Target, a DUF2383 domain-containing protein from Clostridia: MEKERRAWNVETHTKKLLEECNSGCKMGINSMKQVSDYIKDDKLKDLVNEYIRKHQDLEKETSRLLQQSGEEEKDPGPVAAAFSKVTTEVKLMIKDDSSQIAKLLTDGSNMGIQSISKAVNQYCHASTDSIALAKRLVKAEEKFMRDLQPFL

Starting binder, a 90-residue minibinder: SELERARSALDESQRTGNYELPVVAEILRLAARAVDEVDPGRPRLAKYLREFADAVRNAEGLPLTARLPALWPANAIIELLERKAREQSQ

In silico complex, binder last:
């Protein structure tokens, strides 16, 4: 009973944390892709594309782990579609301002760090491997923010 | 002003860590009003913000890593509108 409840908590927390990481990667990729095509500064564009690839790799890893646990990742659904429409319009407001783009991407990374960190705290019984994966995502966001600094 | 209301609501959500669906949806609707007030030449943006607010409001079980980043476009829009309002006052 007690061992089974603890095992259930680990399994439940691990699935929830992986779902959070997968969702976080998808939201980050979406926002970065929307602004990437507008970037004229080649160095900034290369940087953003590098971090899109890093998030895509992490997204694939979380998808694989969810699939192995018998969970299916959820379709992004109407929220992701509506998010994309709005971010496309935000892109039109930016008008080729690399400093503004870097600021907005920095804000997005900060939101990513906060949401993933809150998820780690909430699902604190998750497996060591899933927590390590979430922390890798946080570290990638922190490094992205540092790499964006010269463009601010 | 609608822009000040949008900024206040966003800042309060971030300060308290409240990312419940009704709160996020309200901030998105306030951002749409701010667009109408400050930049009325963007009716498509305001429309999409209202559609996004509706989608968020109806999204039971939305993960935290989607709820918090749903505020990213609101934050971006509010900041860009504040820049525009400053330029208009000079």

The site was a helical face of the target, with a hydrophobic stretch (Met27, Val79, Phe83, Val86, Val90, Leu104, Met111) bordered by charged residues such as Glu20, Lys85, Glu89 and Lys118. The binder covered it mainly with its third and fourth helices. Every structure and binding outcome described here was predicted by computation, not measured.

## Trial 1: L45F + L49K

In the binder's third helix, Leu45 lay against the target's Glu89 and Met93, and Leu49 against Val86. Predicted binding was about the same after both were replaced, and the starting design stayed. Neither new side chain touched the target consistently, but the binder's Leu21, Val24 and Ala25 gained contacts with the target's Val79 or Phe83, perhaps offsetting the loss.

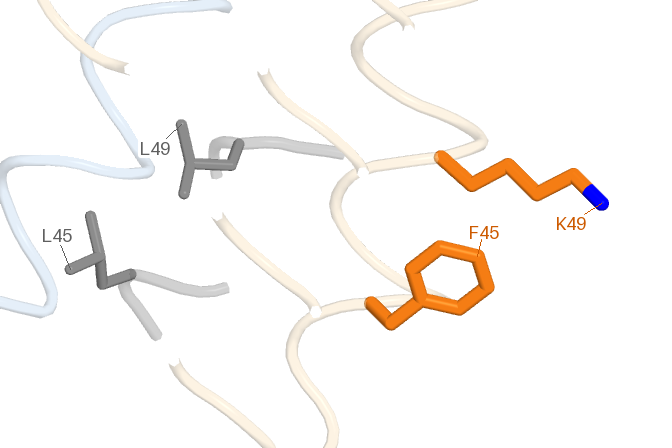
L45F + L49K, with the old binder overlaid on the new pose, old side chains gray and new ones orange; target residues, blue in close-ups, are too distant to appear. These views use one predicted model apiece and draw its polar contacts as dashes; the text goes by what most predictions agree on, which may be fewer bonds.

## Trial 2: P63E + E79L

The binder's Pro63, just before its fourth helix, touched the target's Ser23. Glu79, within that helix, formed a salt bridge with the target's Lys103. The variant was predicted to bind worse and was dropped. Glu63 reached the target's Lys16 and Tyr123 but brought a negative charge close to Glu20, and the binder's Leu64 and Thr65 lost their backbone hydrogen bonds to that residue. Leu79 could not keep the salt bridge. Either change could have been responsible.

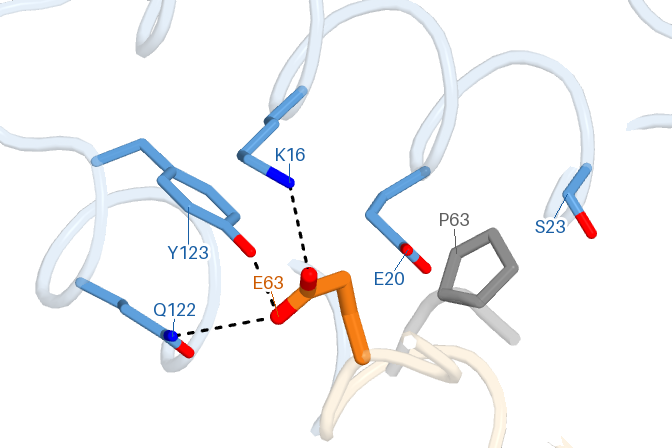
P63E with the target's Lys16, Glu20, Ser23 and Tyr123.

## Trial 3: P63F + L71I

Pro63, next to the target's Ser23, was replaced again, along with Leu71, which only grazed the target's Met111. This design was predicted to bind far more weakly and was discarded. Phe63 touched the target's Glu19, Glu20, Ser23 and Lys74, polar surroundings for an aromatic ring, while Ile71 made no lasting contact. Both replacements of Pro63 accompanied a decline, so its rigidity may have helped position the start of the helix, though neither was tested alone.

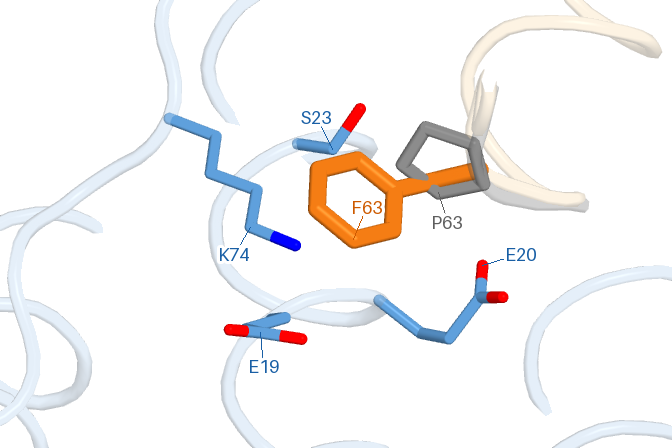
P63F with the target's Glu19, Glu20, Ser23 and Lys74.

## Trial 4: Y48D + P69M

Tyr48, in the third helix, rested on the target's Lys85 and Glu89, and Pro69, in the fourth, on Met27. With both substitutions the binder was predicted to bind better, and it became the best design so far. Met69 touched both Met27 and the target's Phe83. Asp48 stayed on Lys85, although near the like-charged Glu89, and the binder's Glu51 gained a salt bridge to Lys85. Better hydrophobic coverage, removal of a proline from a helix or the new charge pair could each have contributed.

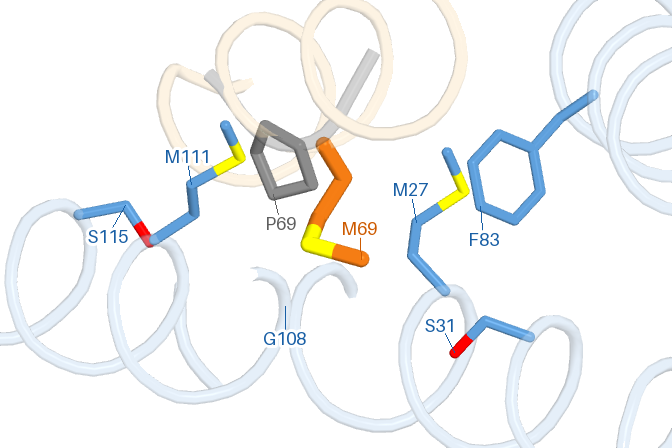
P69M with target residues including Met27, Phe83 and Met111.

## Trial 5: L49M + R83K

The binder's Leu49 sat on the target's Val86, while Arg83, late in the fourth helix, now only brushed the target's Gln100. No real change in binding was predicted, so neither substitution was kept. Met49 preserved the Val86 contact and Lys83 formed a salt bridge with the target's Asp97. An exposed ion pair competes with water, which may be why it added little.

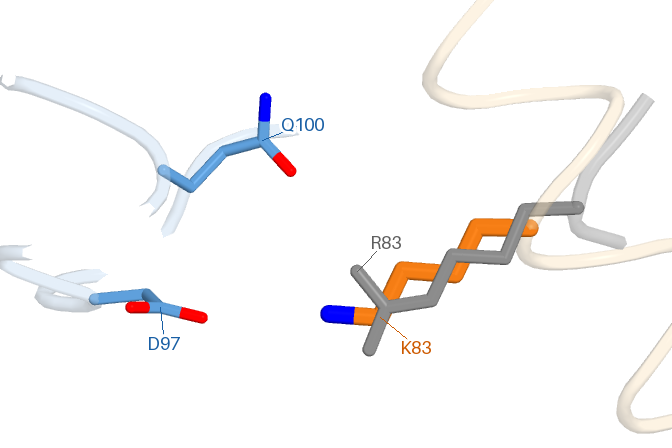
R83K with the target's Asp97 and Gln100.

## Trial 6: D48E + I77V

Asp48 lay by the target's Lys85 and Glu89, and Ile77, in the fourth helix, contacted Val90. The pair left predicted binding essentially unchanged and was not adopted. The longer Glu48 spread over Lys85, Val86 and Glu89, whereas the shorter Val77 hardly reached Val90. The binder's Glu51 lost its salt bridge and Arg44 regained one with Glu89, so gains and losses may have cancelled.

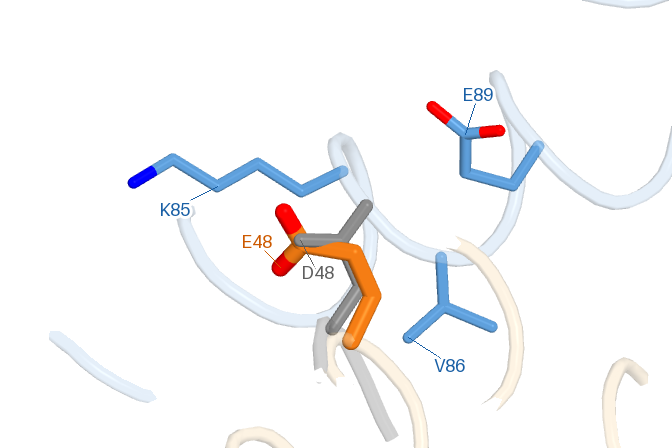
D48E with the target's Lys85, Val86 and Glu89.

## Trial 7: L64E + L81M

Leu64 opened the fourth helix, hydrogen bonding through its backbone to the target's Glu20 and leaning on Lys118. Leu81 had only marginal contact with the target's Met93. The variant was predicted to bind about as well as the best design so far, which stayed. Glu64 kept the backbone bond and added a salt bridge to Lys118, but the binder's Thr65 lost some contact with Glu20, possibly negating the gain. Met81 remained peripheral.

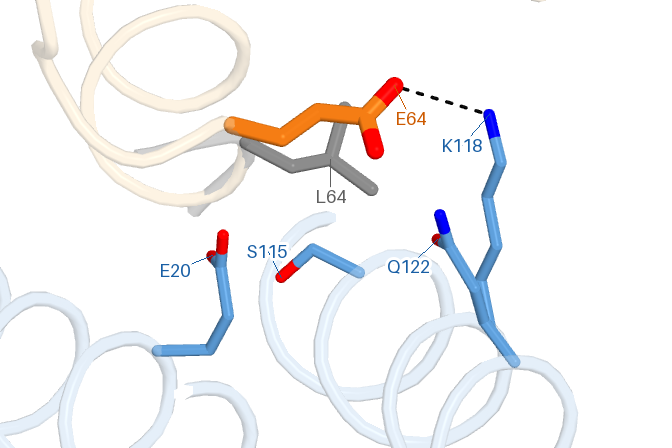
L64E with the target's Glu20, Ser115 and Lys118.

## Trial 8: L45M + A66I

Leu45 touched the target's Glu89, and Ala66, early in the fourth helix, was barely in reach of Ser23 and Met27. Predicted binding held level, and both substitutions were set aside. Met45 extended to the target's Met93 and Ile66 settled against Ser23 and Met27, while the binder's Met69 lost the target's Phe83. Contact seems to have been redistributed without net benefit.

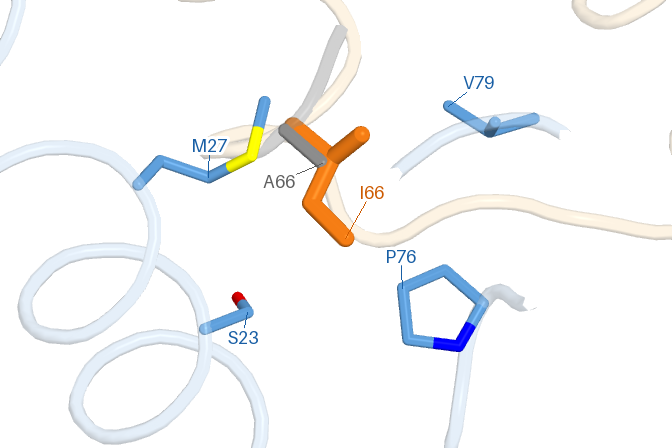
A66I with the target's Ser23, Met27, Pro76 and Val79.

## Trial 9: L30A + W72S

Leu30, in the second helix, had no regular contact with the target. Trp72, in the middle of the fourth, lay among the target's Ser31, Phe83, Thr87, Leu104, Asp107, Gly108 and Met111 and hydrogen bonded to the backbone of Leu104. The resulting design was predicted to bind more weakly and was not kept. Ser72 scarcely touched this pocket, and Ala30 stayed away from the target. Emptying the pocket was the likelier cause, although an effect of L30A on the binder's fold could not be excluded.

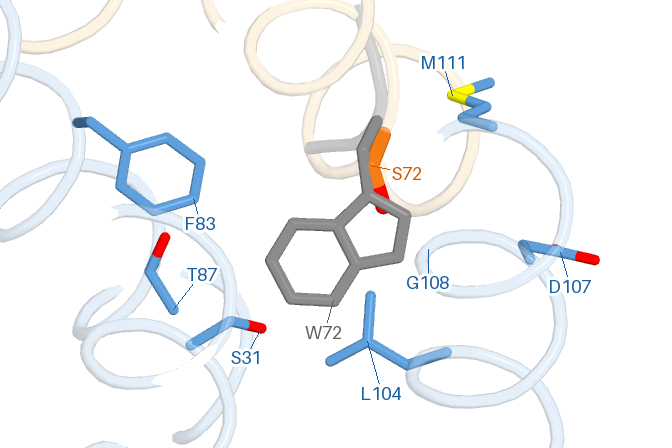
W72S with target residues including Phe83, Leu104, Gly108 and Met111.

## Trial 10: R44Q + L64A

Arg44, in the third helix, rested against the target's Glu89, and Leu64 contacted Glu20 and Lys118. This variant was predicted to bind neither better nor worse, so the best design so far stood. Gln44 stayed on Glu89. Ala64 lost Lys118 but kept the bond to Glu20, which needs only the backbone, probably explaining why this position accepted such different side chains. The neighboring Thr65 lost some hydrogen bonds without evident cost.

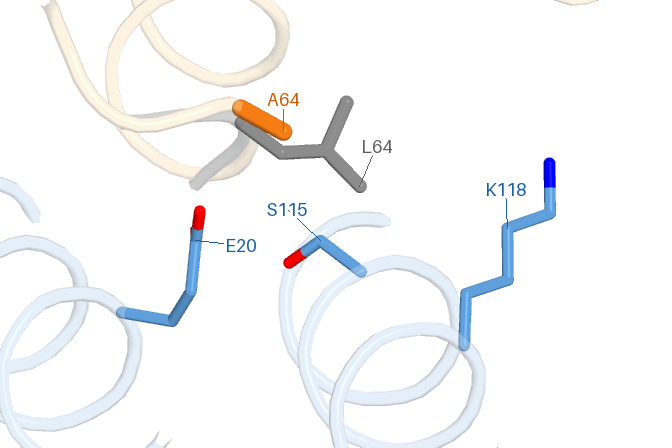
L64A with the target's Glu20, Ser115 and Lys118.

## Trial 11: L68F + P73I

Both positions were in the fourth helix, where Leu68 touched the target's Ser115 and Pro73 touched Phe83 and Val86. The variant was predicted to bind more tightly and took over as the best design so far, still carrying Y48D + P69M. Phe68 spanned the target's Met111, Gln114, Ser115 and Lys118, and Ile73 added Val90 to the proline's contacts. Broader packing on either side of Trp72 and a more regular helix were both plausible reasons.

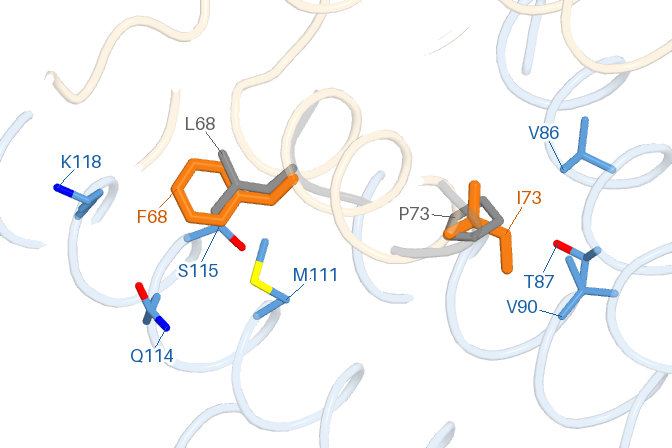
L68F + P73I with target residues including Val86, Val90, Met111, Gln114 and Lys118.

## Trial 12: E51D + I73V

Glu51, in the third helix, paired with the target's Lys85, and Ile73 covered Phe83, Val86 and Val90. Shortening both made little difference to predicted binding, and the longer residues were retained. Asp51 lost the salt bridge, and Val73 held Phe83 and Val86 but no longer reached Val90. Neither lost contact appeared essential.

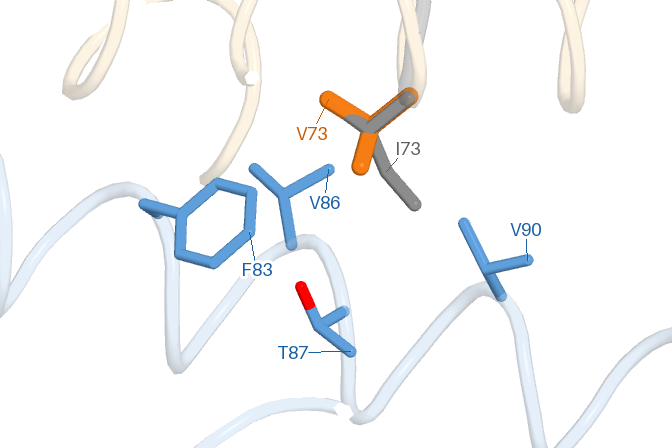
I73V with the target's Phe83, Val86, Thr87 and Val90.

## Trial 13: D39E + L81I

The binder's loop residue Asp39 and its Leu81 each just grazed the target's Met93. Binding was predicted to stay much the same, and nothing was carried forward. Glu39 had no persistent contact and Ile81 remained marginal, as might be expected of conservative changes at the rim.

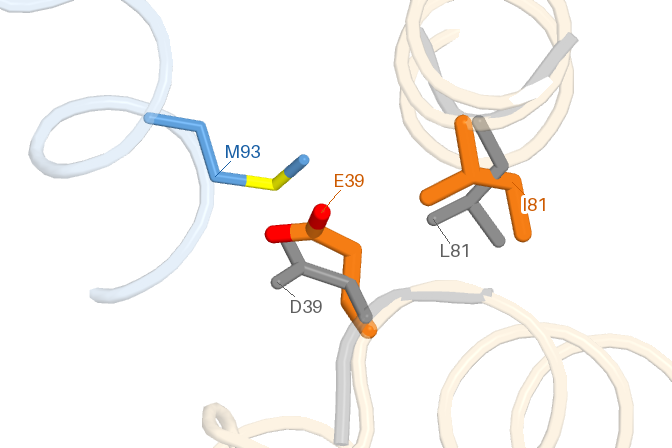
D39E + L81I with the target's Met93.

## Trial 14: F68R + M69Y

Phe68 lay across the target's Met111, Gln114, Ser115 and Lys118, and Met69 against Met27 and Phe83. The variant was predicted to bind about as tightly as the best design so far and did not replace it. Arg68 kept only Met111 and Ser115, but Tyr69 added the target's Gly24, Gly28 and Met111 to the methionine's contacts. A ring at position 69 may have compensated for the one lost at 68.

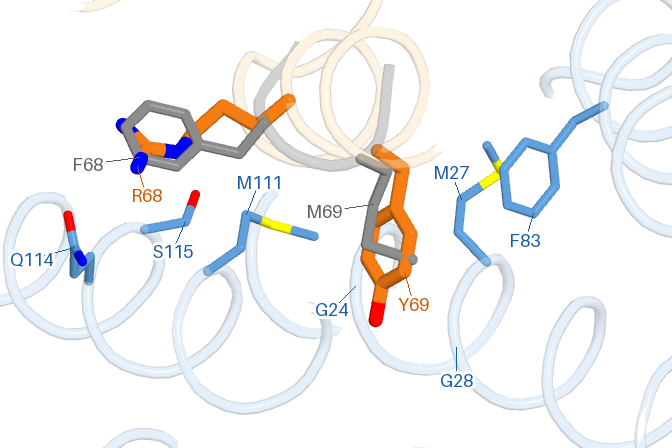
F68R + M69Y with target residues including Gly24, Met27, Phe83, Met111 and Ser115.

## Trial 15: F68L + W72G

Phe68 covered the target's surface from Met111 to Lys118, and Trp72 filled the pocket by Leu104 and Gly108. The design with both replaced was predicted to bind worse and was dropped. Leu68 touched just Gln114 and Ser115, and Gly72 left the pocket vacant. As with W72S, losing the indole and its hydrogen bond probably mattered, though the smaller residue at 68 and glycine's poor helix propensity may also have counted.

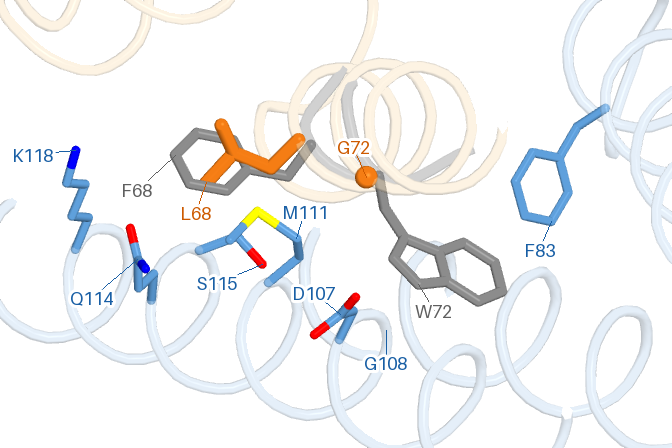
F68L + W72G with target residues including Phe83, Gly108, Met111 and Ser115.

## The resulting design

The best design overall came from trial 11. It carried Y48D + L68F + P69M + P73I and was predicted, with a confidently modelled interface, to bind far better than the starting binder.

Final sequence: SELERARSALDESQRTGNYELPVVAEILRLAARAVDEVDPGRPRLAKDLREFADAVRNAEGLPLTARFMALWIANAIIELLERKAREQSQ

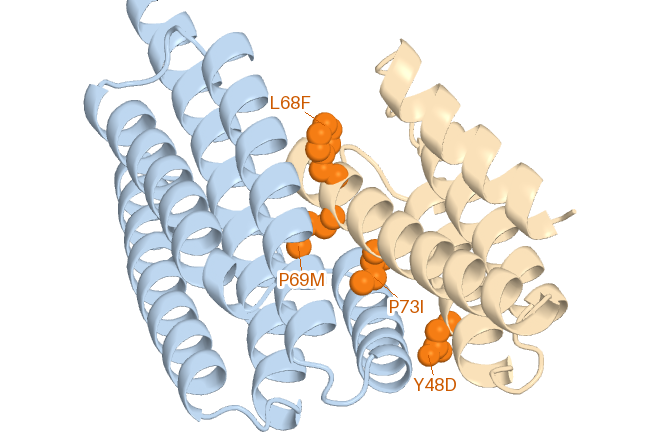
The whole final complex, with the target pale blue, the binder pale orange and the side chains that differ from the start as orange spheres.

## What the target wants

The predictions favored a binder whose fourth helix carried the interface, centered on Trp72 in the pocket lined by the target's Phe83, Leu104, Gly108 and Met111. Around it they favored a large side chain at binder position 68 over Met111 and Ser115, methionine or tyrosine at 69 against Met27 and Phe83, and isoleucine or valine at 73 against Phe83 and Val86. These preferences came from paired substitutions, so individual contributions remained uncertain.

At the start of that helix, the favored designs kept Pro63, followed by backbone hydrogen bonds from position 64 and Thr65 to the target's Glu20. The binder's Phe52, never varied, added packing on the target's Ala82, Phe83 and Val86.

Binder positions 44, 45, 49 and 81, and the side chain at 64, tolerated the changes tried, and extra salt bridges at the rim did not reliably help. The predictions argued most consistently against shrinking Trp72 or replacing Pro63.